# An antibody interface on the Act acyl carrier protein

A methionine projects from a helix of the bacterial Act minimal PKS acyl carrier protein, offering a flexible, nonpolar side chain to both chains of an antibody Fv. The structures and binding effects described here may be plausible, but all are computed and none is measured.

Target sequence: METMTLDDLMRILVECAGSEEGVLSGEDVFDRSFEDLGYDSLALMESAARIKQEFGVSVPDDDITEVETPRSLLDLVNGAITATATAAATVA

Starting design: VH: EVQLVQSGAEVKKPGESLKISCKGSGYTSKGLLIGWVRQMPGKGLEWMGIIDVFGSVIRYSPSFQGQVTISADKSITTAYLQWSSLKASDTAMYYCARYGFWGTDENYHWGQGTLVTVSS VL: DIVMTQTPLSSPVTLGQPASISCRSSQSLLMKNGKSDLYWLQQRPGQPPRLLIYEGSNRASGVPDRFSGSGAGTDFTLKISRVEAEDVGVYYCMQYFQMPYTFGGGTKVEIK

Numbering is sequential along each chain, and antibody residues are labelled heavy or light. In the starting design, the first lead, target Met45 lies against heavy Leu33, Ile50 and Phe101 and light Tyr96 and Met99. On one side, heavy Arg59 pairs with target Asp40 and Glu46. On the other, light Asp37 and Glu55 pair with target Lys52.

## Heavy CDR3 and its neighbouring loops

The first variant has tyrosine in place of heavy Trp102 and threonine in place of light Phe97, and is predicted to destabilize the complex. In the current lead, the tryptophan rests against target Ala48, Ile51, Ser58, Val59 and Ile64 and hydrogen-bonds to the Val59 backbone, while the phenylalanine covers target Gln53. The variant has no reliable pose, so lost packing at either site is only a possible cause.

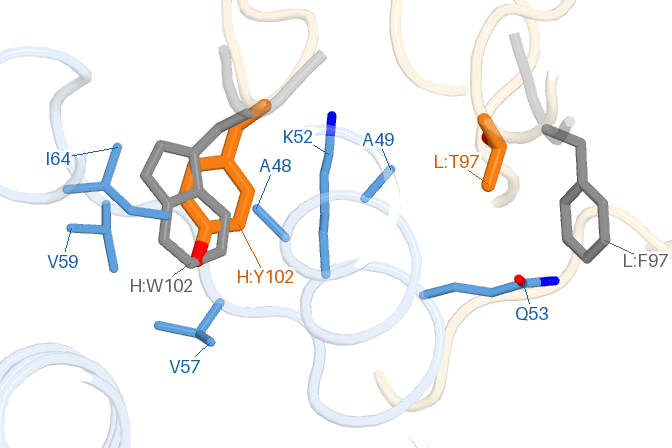
Tyrosine in place of heavy Trp102 and threonine in place of light Phe97, with old side chains gray, new ones orange, and target residues, including Gln53 and Val59, blue. The close-ups each come from a single predicted structure, whose polar contacts are dashed; the text goes by what most predictions agree on, which may be fewer bonds.

With phenylalanine in place of heavy Tyr99 and methionine in place of heavy Trp102, predicted stability is about the same, and the lead is retained. Heavy position 99 remains marginal to the interface. Methionine keeps much of the tryptophan's packing, losing target Ile51 and the hydrogen bonds to Val59 and Asp61 but engaging Lys52. Light Tyr39 also bonds to that lysine, while light Tyr96 leaves target Met45. These gains and losses may cancel.

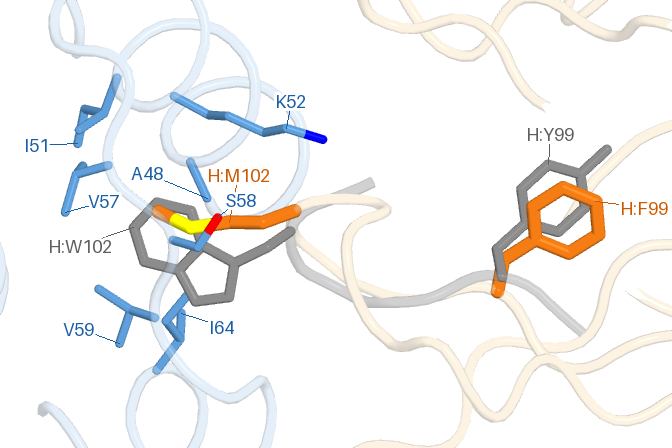
Methionine in place of heavy Trp102 and phenylalanine in place of heavy Tyr99, with target Ala48, Lys52 and Ile64.

Tyrosine in place of heavy Val57, together with valine in place of heavy Trp102, is predicted to destabilize the complex. Heavy Val57 normally sits against target Asp40 and Leu42. No dependable pose emerges, but a ring could crowd that spot, or a short, branched valine could fail to span the surface that tryptophan covers.

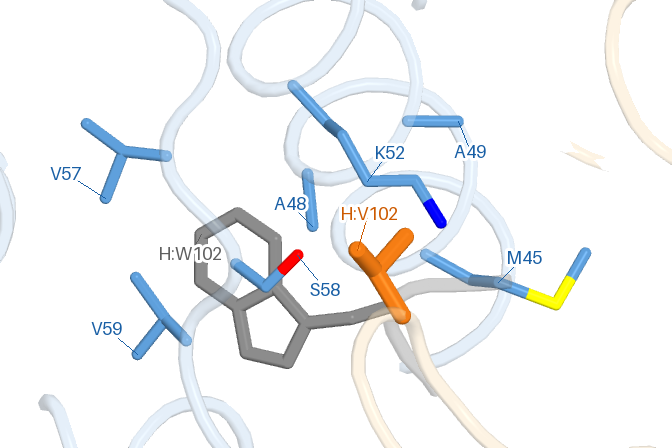
Valine in place of heavy Trp102, with target Ala48, Lys52 and Val59.

Phenylalanine in place of heavy Trp102 and methionine in place of light Tyr96 leave predicted stability essentially unchanged and are not carried forward. The new ring retains target Ala48, Ser58, Val59 and Ile64 and adds Lys52 and Val57, suggesting that the indole hydrogen bond is dispensable. Light-chain packing around target Met45 loosens as heavy Tyr99 moves against it, and heavy Ser29 and Lys30 gain polar contacts with target Asp62 and Glu66.

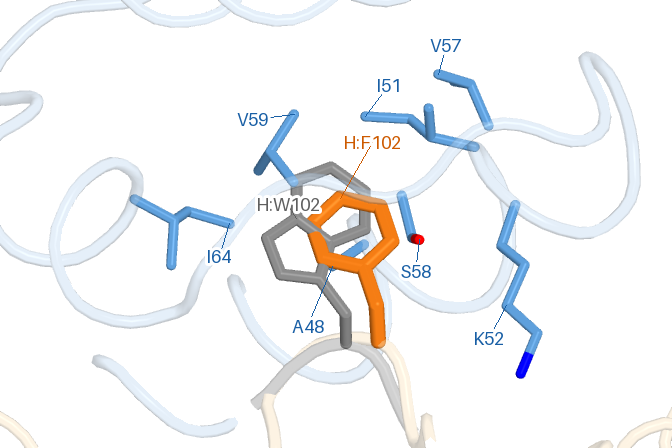
Phenylalanine in place of heavy Trp102, with target Ala48, Lys52, Val59 and Ile64.

## Heavy CDR2 and CDR3 along the target helices

A variant with tyrosine in place of heavy Arg59 and histidine in place of heavy Phe101 is predicted to destabilize the complex. In the current lead, the phenylalanine lies among target Ser41, Leu44, Met45, Asp61 and Ile64. The new contacts are uncertain, but histidine is more polar, and tyrosine cannot reproduce the arginine's salt bridges. Either change could be costly.

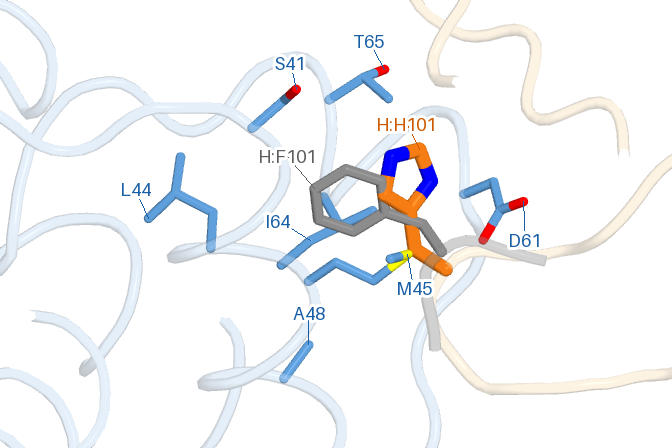
Histidine in place of heavy Phe101, with target Leu44, Met45 and Ile64.

Threonine in place of heavy Ile50 and serine in place of heavy Trp102 are also predicted to destabilize the complex. The isoleucine ordinarily meets target Leu42 and Met45. Both edits put smaller, polar groups where the lead buries nonpolar surface, a plausible penalty, although the variant cannot be placed with confidence.

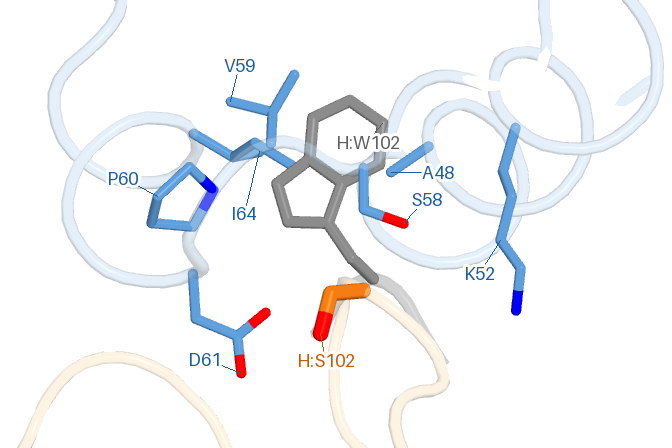
Serine in place of heavy Trp102, with target Ala48, Val59 and Ile64.

Destabilization is likewise predicted for aspartate in place of heavy Tyr99 with methionine in place of heavy Gly100. Both original residues only graze target Met45, and the glycine also brushes Asp61. With no settled pose for the variant, these light contacts do not explain the result. A change in loop shape is one possibility.

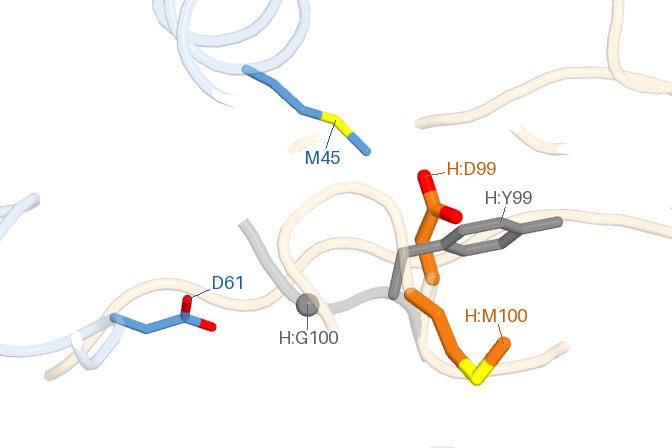
Aspartate in place of heavy Tyr99 and methionine in place of heavy Gly100, overlaid on the lead's pose with target Met45 and Asp61.

Aspartate in place of heavy Ile50, combined with tryptophan in place of light Tyr96, is predicted to destabilize the complex strongly. Both positions border target Met45 in the current lead. The new arrangement is unresolved, but a carboxylate there would probably shed water without gaining a charged partner, and the larger ring might add crowding.

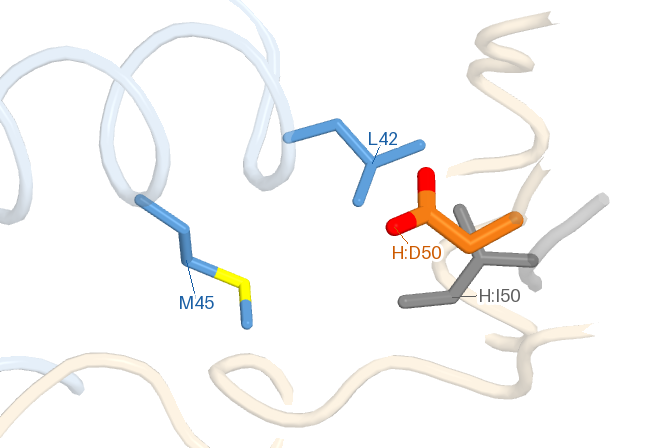
Aspartate in place of heavy Ile50, with target Leu42 and Met45.

Asparagine in place of heavy Gly100 and tryptophan in place of heavy Gly103 have little net effect on predicted stability, so the lead stands. The asparagine settles against target Asp61, the new tryptophan meets target Lys52 and Ser58, and heavy Trp102 reaches target Val57. The extra contact brings no evident benefit, perhaps because replacing the glycines strains the loop.

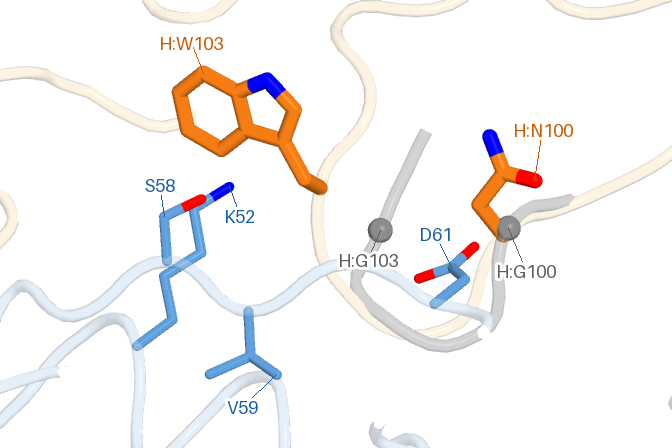
Asparagine in place of heavy Gly100 and tryptophan in place of heavy Gly103, with the lead overlaid on the new pose beside target Lys52, Ser58 and Asp61.

## The charged flanks of the site

Pairing tyrosine in place of heavy Arg59 with arginine in place of heavy Phe101 is predicted to destabilize the complex. The edits remove a positive charge from beside target Asp40 and Glu46 and introduce one where a ring meets Leu44, Met45 and Ile64. Nearby target Asp61 apparently offers too little compensation, though the geometry is uncertain.

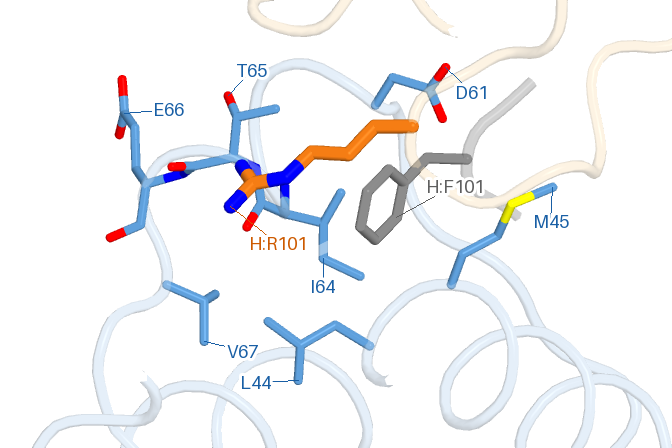
Arginine in place of heavy Phe101, overlaid on the lead's pose with target Leu44, Met45, Asp61 and Ile64.

Tyrosine in place of heavy Arg59, now with asparagine in place of light Phe97, is again predicted to destabilize the complex. No trustworthy pose is obtained. Every variant bearing this tyrosine fares worse, which points to the arginine's charge pairing, but reduced cover over target Gln53 could also contribute here.

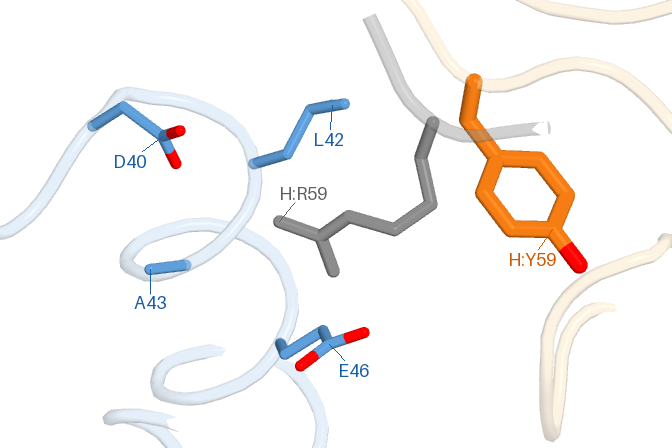
Tyrosine in place of heavy Arg59, with target Asp40, Leu42 and Glu46.

Glutamate in place of heavy Ile50 and arginine in place of light Glu55 bring a large predicted destabilization. The variant lacks a convincing pose. Judging from the current lead, one edit sets an acid against nonpolar target Leu42 and Met45, while the other turns a salt bridge with target Lys52 into likely repulsion.

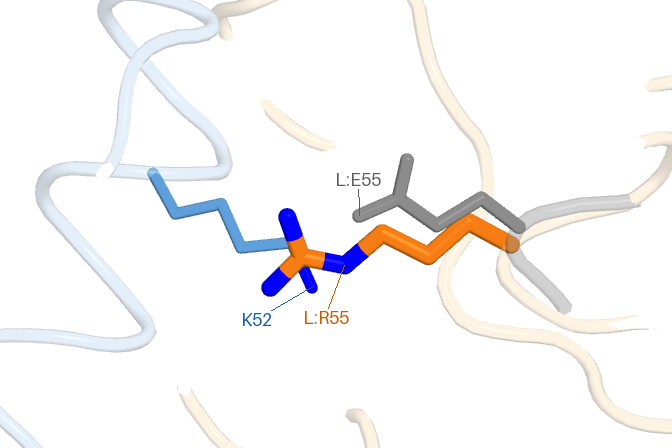
Arginine in place of light Glu55, overlaid on the lead's pose with target Lys52.

## The light chain at target Lys52 and Gln53

Glutamine in place of light Asp37 and tryptophan in place of light Phe97 are predicted to stabilize the complex. Light position 37 exchanges its salt bridge to target Lys52 for a hydrogen bond to Gln53. The tryptophan preserves the backbone hydrogen bond and packing at that same target glutamine, while light Tyr96 draws away from target Met45. An amide partner and a broader ring may suit Gln53, with light Glu55 still available to balance the lysine. Both edits enter the current lead.

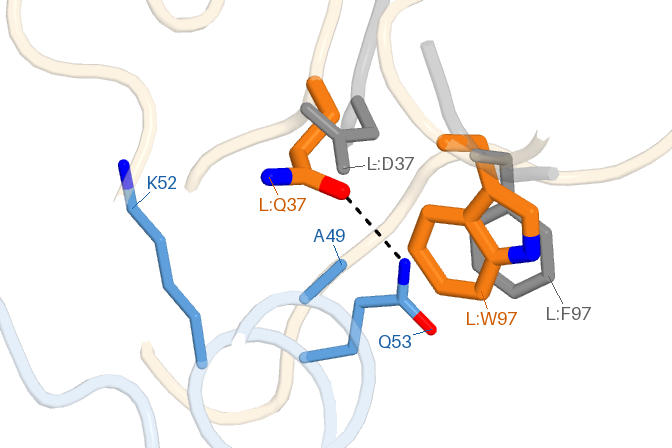
Glutamine in place of light Asp37 and tryptophan in place of light Phe97, with target Ala49, Lys52 and Gln53.

Arginine in place of heavy Gly55 and leucine in place of light Met31 are predicted to stabilize the complex further. The arginine only skims target Ser41, and leucine lies against target Lys52 and Gln53 as methionine does. Nearby, light Lys32 gains contact with target Phe55, and light Gln37 with target Lys52. The less flexible leucine may seat this loop better, although the two contributions cannot be separated. Both edits are kept.

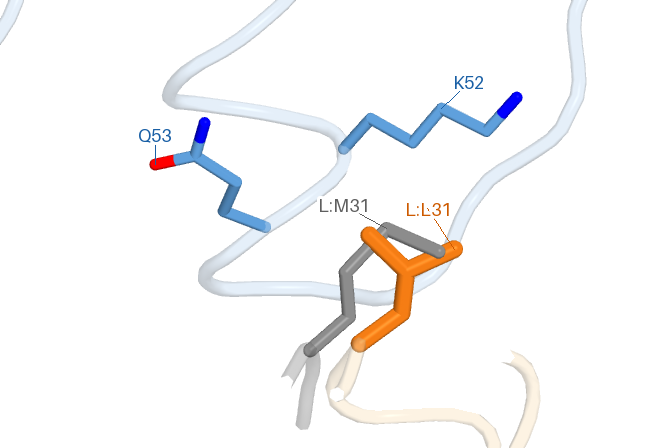
Leucine in place of light Met31, with target Lys52 and Gln53.

## The heavy CDR3 tip and the surrounding rim

Aspartate in place of heavy Trp102 and leucine in place of light Lys32 are predicted to destabilize the complex severely. The aspartate meets only target Pro60, abandoning the tryptophan's largely nonpolar patch. The leucine's backbone bonds to target Gly56, whereas the lysine's bonds to Gln53. Heavy Ile50 also loses target Met45, heavy Phe101 loses target Leu44, and light Asn33 loses its bond to target Gly56, suggesting a shift across the whole interface.

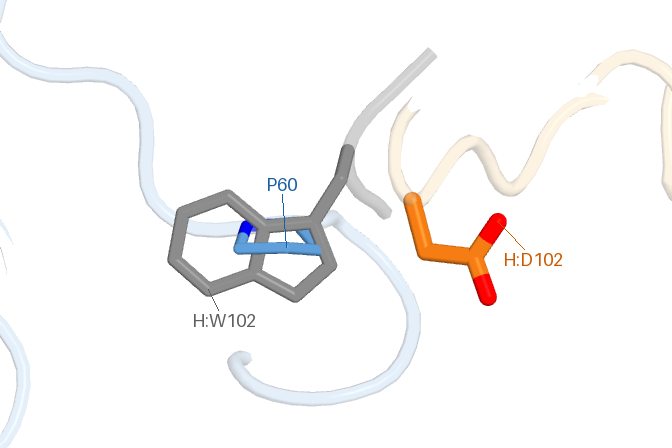
Aspartate in place of heavy Trp102, with the lead overlaid on the new pose beside target Pro60.

With isoleucine in place of heavy Gly31 and methionine in place of heavy Trp102, the prediction is a more stable complex. Isoleucine reaches target Thr65 from a position that had no steady contact, and the backbone of heavy Lys30 bonds to target Asp62. Methionine covers target Ala48, Lys52, Ser58, Val59 and Ile64, though light Gln37 slips off the lysine. Since the earlier variant with this methionine is neutral, the heavy CDR1 contacts may supply the gain, but the backgrounds differ. This variant becomes the current lead.

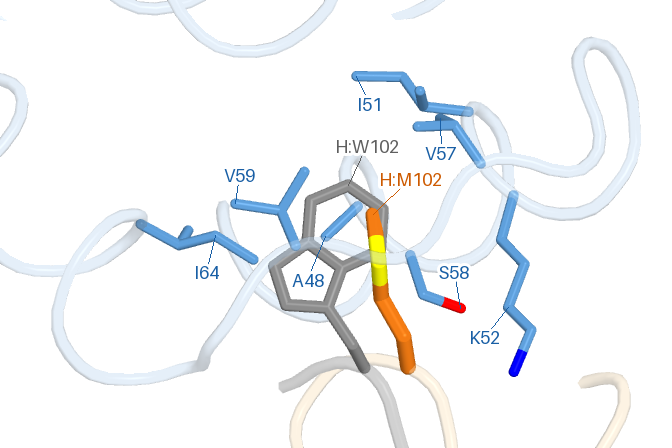
Methionine in place of heavy Trp102, with target Ala48, Lys52, Val59 and Ile64.

Asparagine in place of heavy Arg55 and aspartate in place of heavy Met102 are predicted to destabilize the complex greatly. Asparagine sits closer against target Ser41, but aspartate retains only a glancing contact with target Lys52, despite their opposite charges. Heavy Ile50 loses target Met45, and heavy Phe101 loses target Leu44 and Thr65. Similar losses with different companion edits implicate the aspartate.

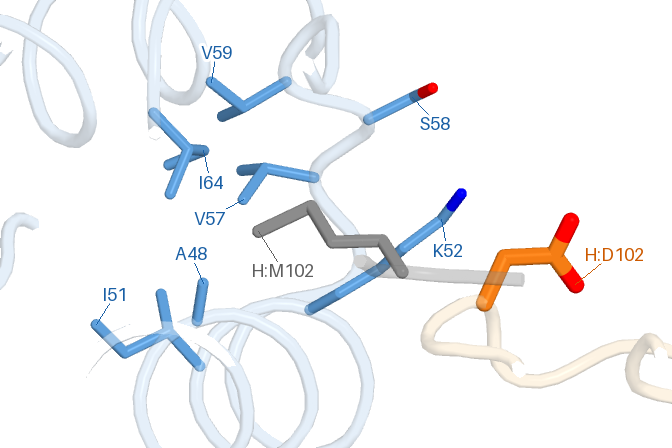
Aspartate in place of heavy Met102, with target Ala48, Lys52, Val59 and Ile64.

For glycine in place of heavy Arg59 with lysine in place of light Tyr96, the predicted destabilization is also large. Glycine can supply neither the salt bridge to target Asp40 nor the packing against Leu42, and lysine brings a charge to a position at the edge of target Met45. Without a well-defined pose, either remains a possible cause.

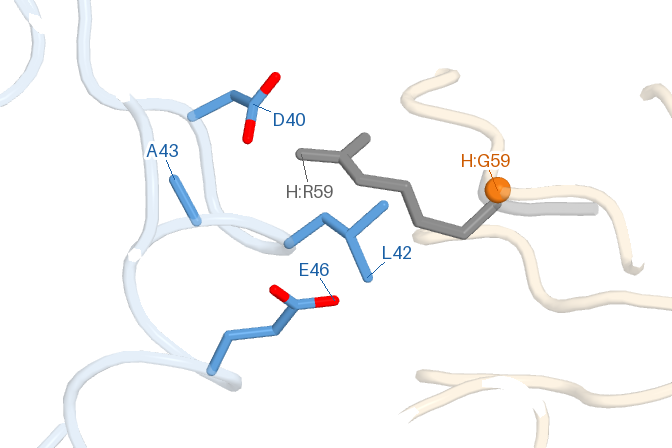
Glycine in place of heavy Arg59, with target Asp40, Leu42 and Glu46.

## The interface as a whole

The best design carries heavy Ile31, Arg55 and Met102 with light Leu31, Gln37 and Trp97. Its interface is modelled with confidence, and it is predicted to form a far more stable complex than the starting design.

Final design: VH: EVQLVQSGAEVKKPGESLKISCKGSGYTSKILLIGWVRQMPGKGLEWMGIIDVFRSVIRYSPSFQGQVTISADKSITTAYLQWSSLKASDTAMYYCARYGFMGTDENYHWGQGTLVTVSS VL: DIVMTQTPLSSPVTLGQPASISCRSSQSLLLKNGKSQLYWLQQRPGQPPRLLIYEGSNRASGVPDRFSGSGAGTDFTLKISRVEAEDVGVYYCMQYWQMPYTFGGGTKVEIK

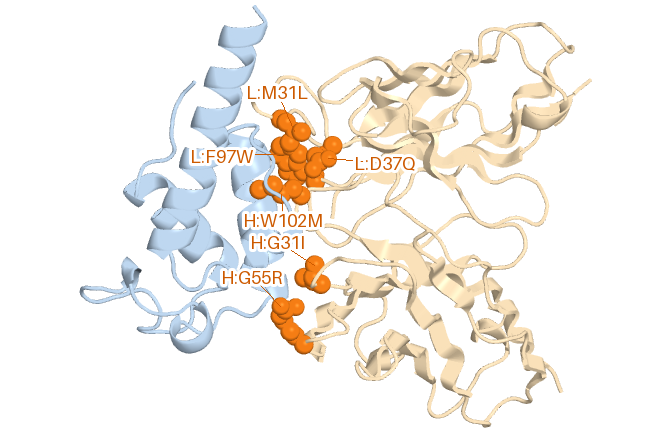
The whole final complex, with the target pale blue, the binder pale orange and side chains that differ from the start as orange spheres.

Because the edits come in pairs, preferences at single positions are inferred. The predictions favor a nonpolar core, with heavy Ile50 against target Met45 and heavy Phe101 across target Leu44, Met45 and Ile64. Heavy position 102 appears to need a sizeable hydrophobic side chain for target Ala48, Val59 and Ile64. Methionine, phenylalanine and tryptophan all serve, whereas variants with tyrosine, valine, serine and especially aspartate fare worse.

Around this core, the predictions favor complementary charges, with heavy Arg59 facing target Asp40 and light Glu55 facing target Lys52. They also favor light Leu31 and Trp97 against target Gln53, accompanied by neutral light Gln37, and a nonpolar heavy Ile31 reaching target Thr65. They disfavor charged or small polar groups in the core, removal of heavy Arg59, and a positive charge opposite target Lys52.